Q: The target is a DUF6630 domain-containing protein from Microbacterium, possibly just one domain of it: MKADWTRLCQLLDDDQELLEAVELAAGDPDAFLEAHGDVLKELGITTASQIDPWLAMIDALDDAGALAYLERDDAGEELADALAGLPRVVGADVELDEVSDVEDSLVTAVEVADRLLAPHGLRVVYLDEGTEDVPLVVVPLANTDEINRVAARLGRTARVYG

The starting binder is a nanobody: EVQLQASGGGLVQPGGSLRLSCAASGITVRLWVMSWYRQAPGKQREVVATIYRSGRTEYQDSVEGRFTISRDMAKNTVYLQMNSLKPEDTAVYFCNARTSRYPELDYWGQGTQVTVSS

The two are predicted to dock like this:
Amino acid sequence: MKADWTRLCQLLDDDQELLEAVELAAGDPDAFLEAHGDVLKELGITTASQIDPWLAMIDALDDAGALAYLERDDAGEELADALAGLPRVVGADVELDEVSDVEDSLVTAVEVADRLLAPHGLRVVYLDEGTEDVPLVVVPLANTDEINRVAARLGRTARVYG
Amino acid sequence: EVQLQASGGGLVQPGGSLRLSCAASGITVRLWVMSWYRQAPGKQREVVATIYRSGRTEYQDSVEGRFTISRDMAKNTVYLQMNSLKPEDTAVYFCNARTSRYPELDYWGQGTQVTVSS
């Protein structure tokens, strides 16, 4: 379990601050509450058993600017805007105009994005948080299968969106 | 704790404009679905405009094209720009913050009165 959280963070972003936040949430949730507590307490999250390392991971990715946070009724314009600022997308210098032209669904927009990202060795991965929100991260294509398997061992879902 | 401070209401003539502000503390407006609601005397509170986390906006049919919801991330503030105001826009306007993670939680600002009359 602890090793799987570490591996998952490395596969997603290989970022020390991400790893530290997730290991704190998973290994010492009382310390996590103290470090992050004001909003959590307002949400009624006041005990260690309520801390969810998966949500902590998604939030840490978002804070680092590595997450495209969409919702089900978004489409290509919203997806293209969210992806354009992600470090891996910026670094690959991918043109996202074709993504922004997709009006019918987010699923279709992600399929287009994946096609444009694949030549750069990149893939969009959906991190399911159990809501109508759609947290998306751009990862090395080579990591996709292991991300799926490690998330599954943790009882979580990380997959292609659709 | 979490506070939403709505301001900017007032008395304006038909065809005039107002900008409402909702300054947030205790939450980050980027991370929440932010809405403006209004309530006219004797009527139910109704949603006027919503801005989603992605920046996508939705409007009530009666205000679309006249009202614009927006965010300033640096000021942690949500705005409602109201143009071409009509007497039927007269209401108390409230800002609201929601998140799908905790649907039982929503936060409301105190209302700001908008009055459109000659």

What is the site like?

A: It is strongly acidic. The target's helices supply Glu42, Asp59, Asp62, Asp63 and Glu78, and its strands and loops add Glu71, Asp73, Asp74, Glu129 and Asp133. Its Leu43, Ile45, Leu55 and Tyr69 offer nonpolar surface. Numbering runs sequentially along each chain, not by an antibody scheme. All structures and binding outcomes here are predictions, with no affinity measurements behind them.

Q: What does the swap L105N do in the binder's CDR3?

A: It is predicted to improve binding and is carried forward. Asn105 rests against the target's Leu43, as leucine does. Elsewhere, binder Ser100 gains contact with target Thr131, binder Arg101 loses its hydrogen bond to target Tyr69, and binder Glu58 nears the like-charged target Asp73. These mixed changes do not clearly explain the gain.

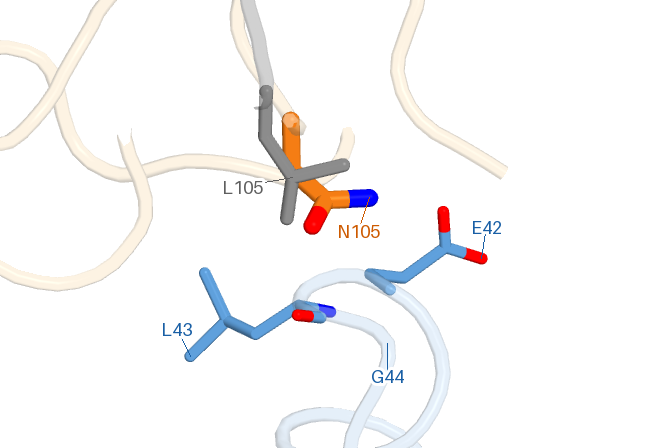
L105N beside target Glu42, Leu43 and Gly44, with the old side chain gray, the new one orange and target residues blue. These views use one predicted model apiece and draw its polar contacts as dashes; the text counts only contacts that most of the models share.

Q: And R101N, in the same loop?

A: This is predicted to impair binding severely. Arg101 lies against the target's Leu55 and forms salt bridges with its Asp59 and Glu129. With asparagine, which is shorter and neutral, the binder has no reliable modelled placement.

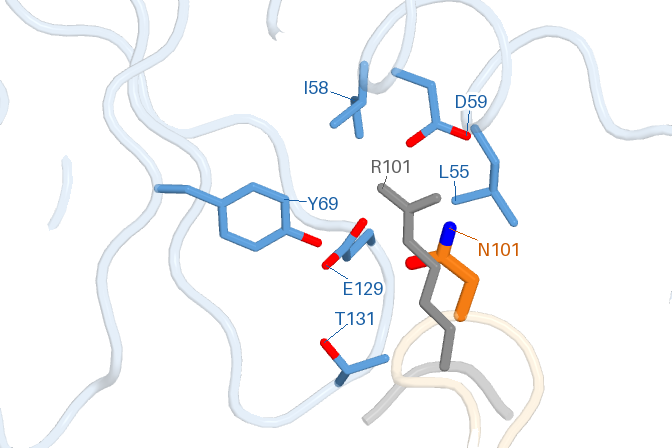
R101N with target Leu55, Asp59, Tyr69 and Glu129.

Q: What about R101V?

A: Valine is also predicted to impair binding severely, again leaving the pose uncertain. Neither a small polar nor a small nonpolar residue substitutes, which suggests that arginine's reach and charge matter. Arg101 stays.

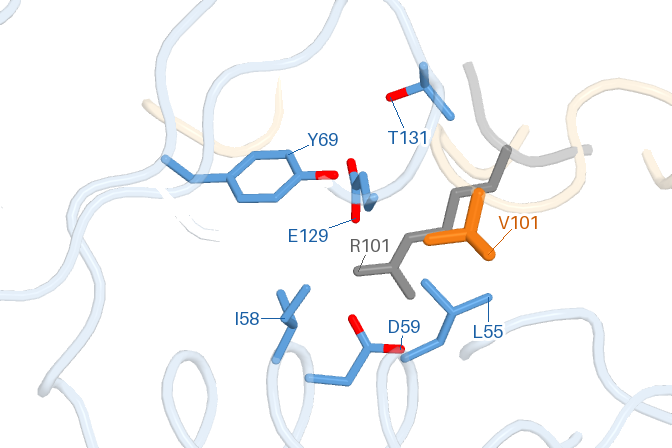
R101V with target Leu55, Asp59, Tyr69 and Glu129.

Q: How does S54L fare in CDR2?

A: The swap is predicted to impair binding greatly. Ser54 hydrogen-bonds to the target's Asp74 and sits against its Glu78. Leucine yields no dependable pose, perhaps because it lacks the hydroxyl and puts greasy bulk between acids.

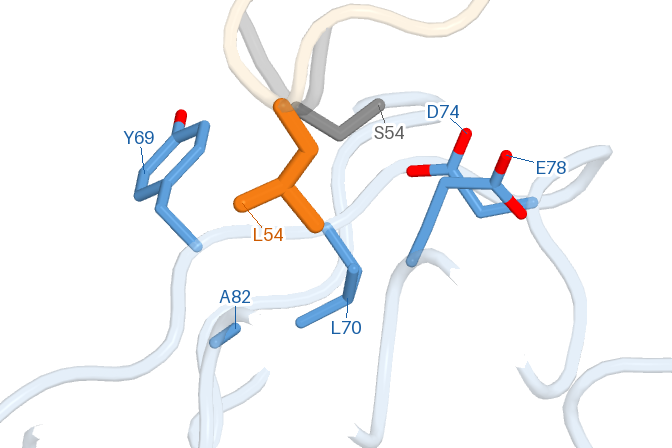
S54L laid onto the earlier design's pose, near target Asp74 and Glu78.

Q: What happens with Y107R in CDR3?

A: It is predicted to improve binding, and joins L105N in the best design so far. Arginine keeps tyrosine's hydrogen bond to the backbone of target Glu42 and adds a salt bridge to its side chain. That pairing plausibly outweighs the loss of backbone hydrogen bonds from binder Glu1 and Val2 to the same glutamate.

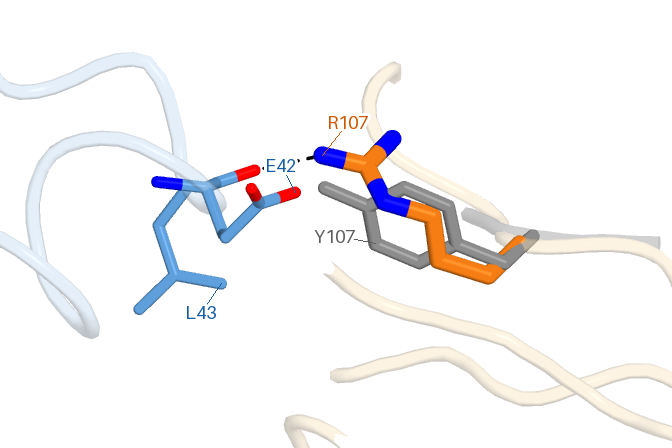
Y107R beside target Glu42 and Leu43.

Q: And R107S at that position?

A: Serine is predicted to impair binding sharply, so Arg107 remains. Both of arginine's links to target Glu42 vanish, and serine makes no lasting contact, probably being too short. Binder Val2 regains its hydrogen bond to that glutamate and binder Arg53 pairs with target Asp133, but these do not compensate.

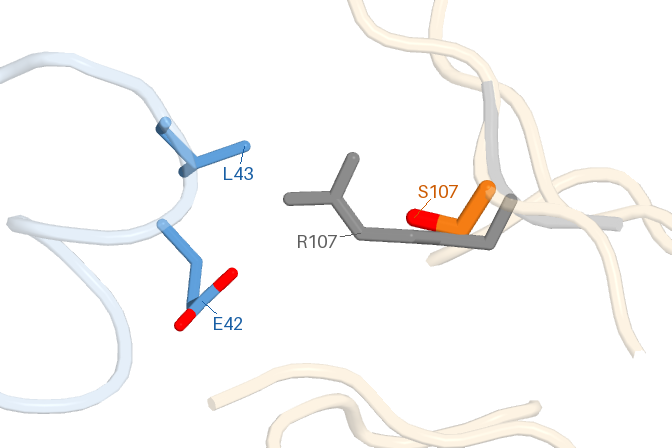
R107S beside target Glu42 and Leu43.

Q: What does Y52T do in CDR2?

A: Predicted binding is about the same, and Tyr52 is kept. Threonine leans on the target's Glu71 as tyrosine does, so the ring seems dispensable.

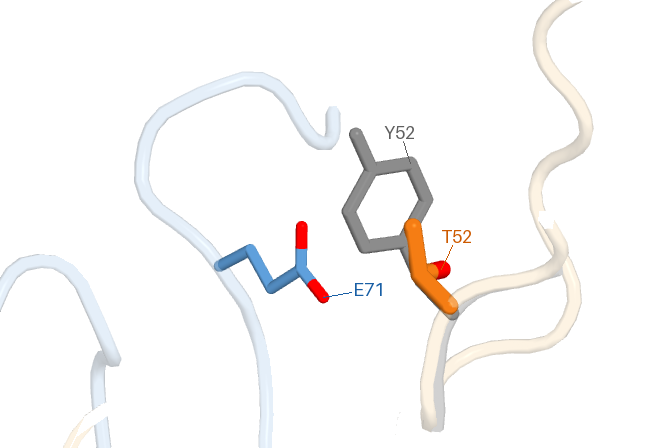
Y52T beside target Glu71.

Q: What about R56H, further along that loop?

A: This step is predicted to impair binding heavily and is dropped. Arg56 forms salt bridges with the target's Glu71 and Asp74 and lies against its Asp73 and Glu78. Histidine only grazes Asp74 and Glu78, and binder Ser54 loses contact with the latter. A shorter, mostly neutral side chain appears a poor match for this acidic cluster.

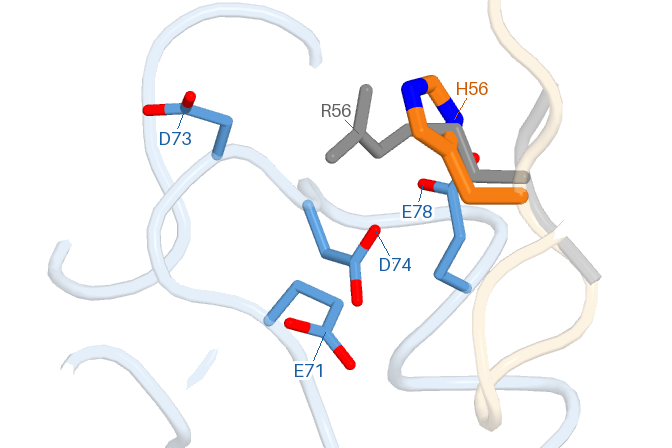
R56H with target Glu71, Asp73, Asp74 and Glu78.

Q: And R53L, also in CDR2?

A: Leucine is predicted to impair binding greatly, so Arg53 stays. In the best design so far, this arginine rests on the target's Tyr69 and pairs with its Asp62. Leucine keeps the Tyr69 contact and gains a backbone hydrogen bond to target Glu71, but the salt bridge goes, a likely cause of the drop. Binder Asn105 also loses touch with target Leu43.

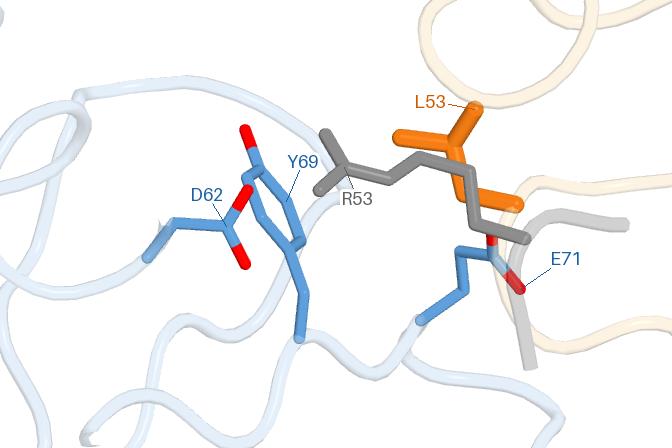
R53L with target Asp62, Tyr69 and Glu71.

Q: How does L31K fare in CDR1?

A: It is predicted to improve binding and is carried forward with L105N and Y107R. Leu31 only brushes the target's Asp62, whereas lysine forms a salt bridge with its Asp63. The gain probably comes from giving that acid a positive partner.

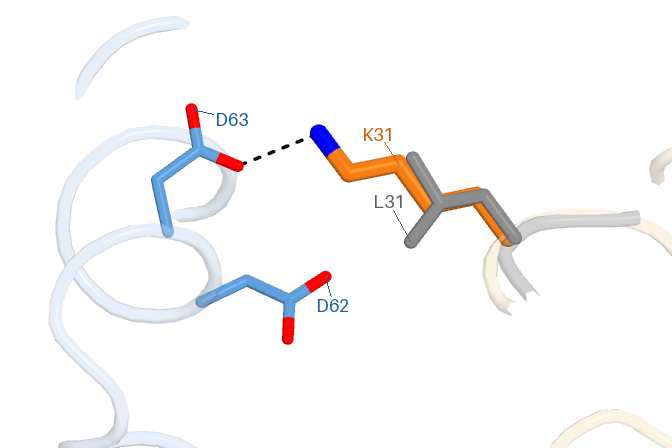
L31K beside target Asp62 and Asp63.

Q: What about G26H in the same loop?

A: It makes no real difference to predicted binding and is not adopted. Neither glycine nor histidine keeps any contact with the target.

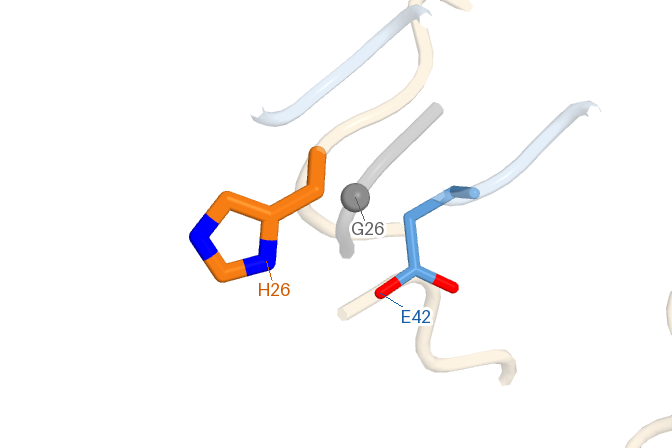
G26H with target Glu42.

Q: And Y102F in CDR3?

A: Predicted binding holds level, and Tyr102 stays. Either ring nestles against the target's Leu43 and Ile45, so the hydroxyl seems to add little on this nonpolar patch.

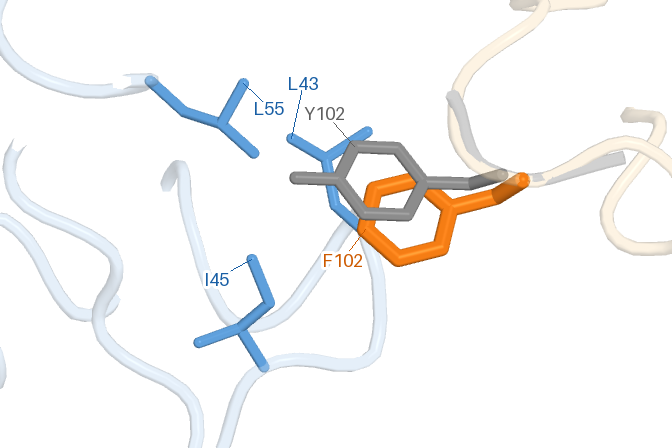
Y102F with target Leu43, Ile45 and Leu55.

Q: What does W32N do in CDR1?

A: It leaves predicted binding essentially unchanged and is not kept. Trp32 touches the target's Leu43, while asparagine has no steady partner. That contact apparently contributes little.

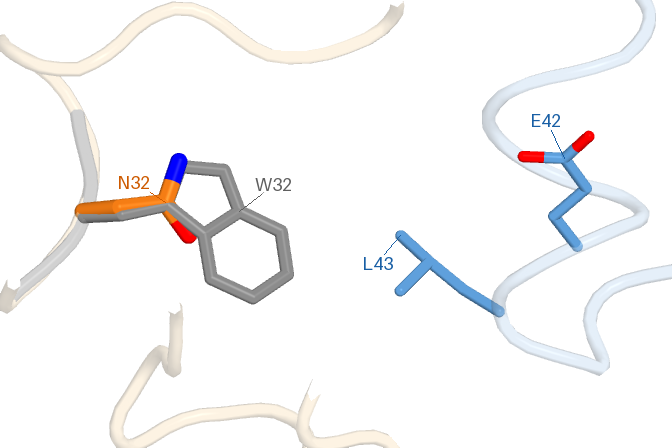
W32N near target Glu42 and Leu43.

Q: What happens with Y52N in CDR2?

A: Predicted binding barely moves, so Tyr52 remains. Asparagine preserves the contact with target Glu71 and adds hydrogen bonds to it and to target Asp74. Those bonds bring no evident gain, possibly because they merely replace bonds to water.

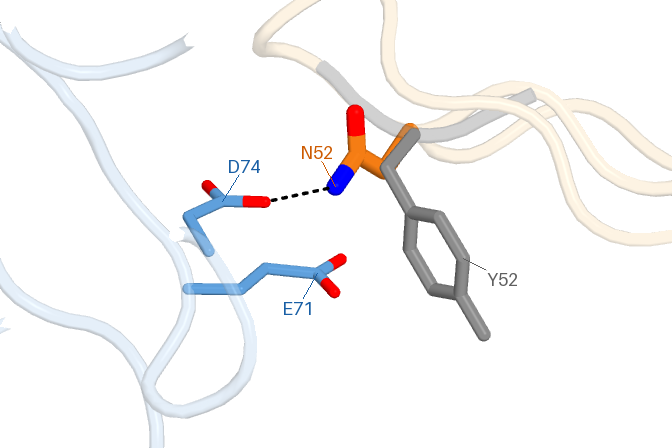
Y52N beside target Glu71 and Asp74.

Q: And R53L, now that the binder carries Lys31?

A: It is predicted to impair binding, clearly though less severely than before, and is dropped. Leucine still rests on target Tyr69 but gives up the salt bridge to target Asp62, and binder Tyr52 loses contact with target Glu71. The lost salt bridge is common to both steps, which points to arginine's charge.

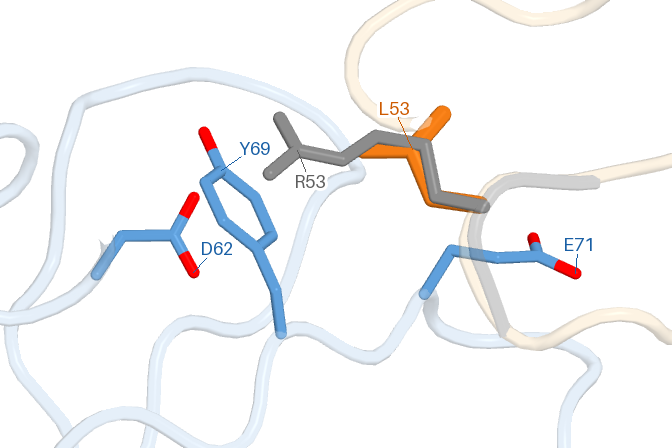
R53L in the Lys31 design, with target Asp62, Tyr69 and Glu71.

Q: Which design comes out best overall?

A: The one combining L31K, L105N and Y107R: EVQLQASGGGLVQPGGSLRLSCAASGITVRKWVMSWYRQAPGKQREVVATIYRSGRTEYQDSVEGRFTISRDMAKNTVYLQMNSLKPEDTAVYFCNARTSRYPENDRWGQGTQVTVSS

It is predicted to bind far better than the start, with a confidently modelled interface. In this model, binder Arg107 keeps its hydrogen bond to the backbone of target Glu42, but the salt bridge no longer appears, so that pairing is less certain.

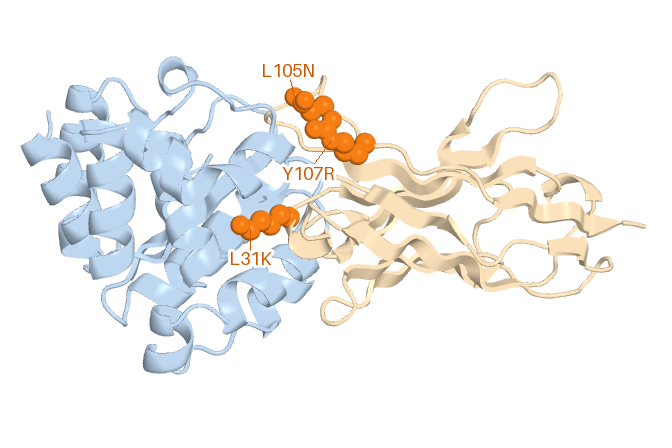
The whole final complex, with the target pale blue, the binder pale orange and side chains that differ from the start as orange spheres.

Q: What does this target want from a binder?

A: The predictions favor long, positively charged side chains that reach its acids: binder Arg101 for target Asp59 and Glu129, Arg56 for Glu71 and Asp74, Arg53 for Asp62, Lys31 for Asp63, and Arg107 for Glu42. Binder Arg30 also pairs with target Asp62, though no swap tests it.

They also favor small, polar serine at binder position 54 and asparagine over leucine at 105. Either tyrosine or phenylalanine at 102 covers the target's Leu43 and Ile45, while binder positions 26, 32 and 52 tolerate the swaps tried. What they disfavor is trading the arginines at 53, 56, 101 or 107 for shorter, uncharged residues, or putting nonpolar bulk at 54.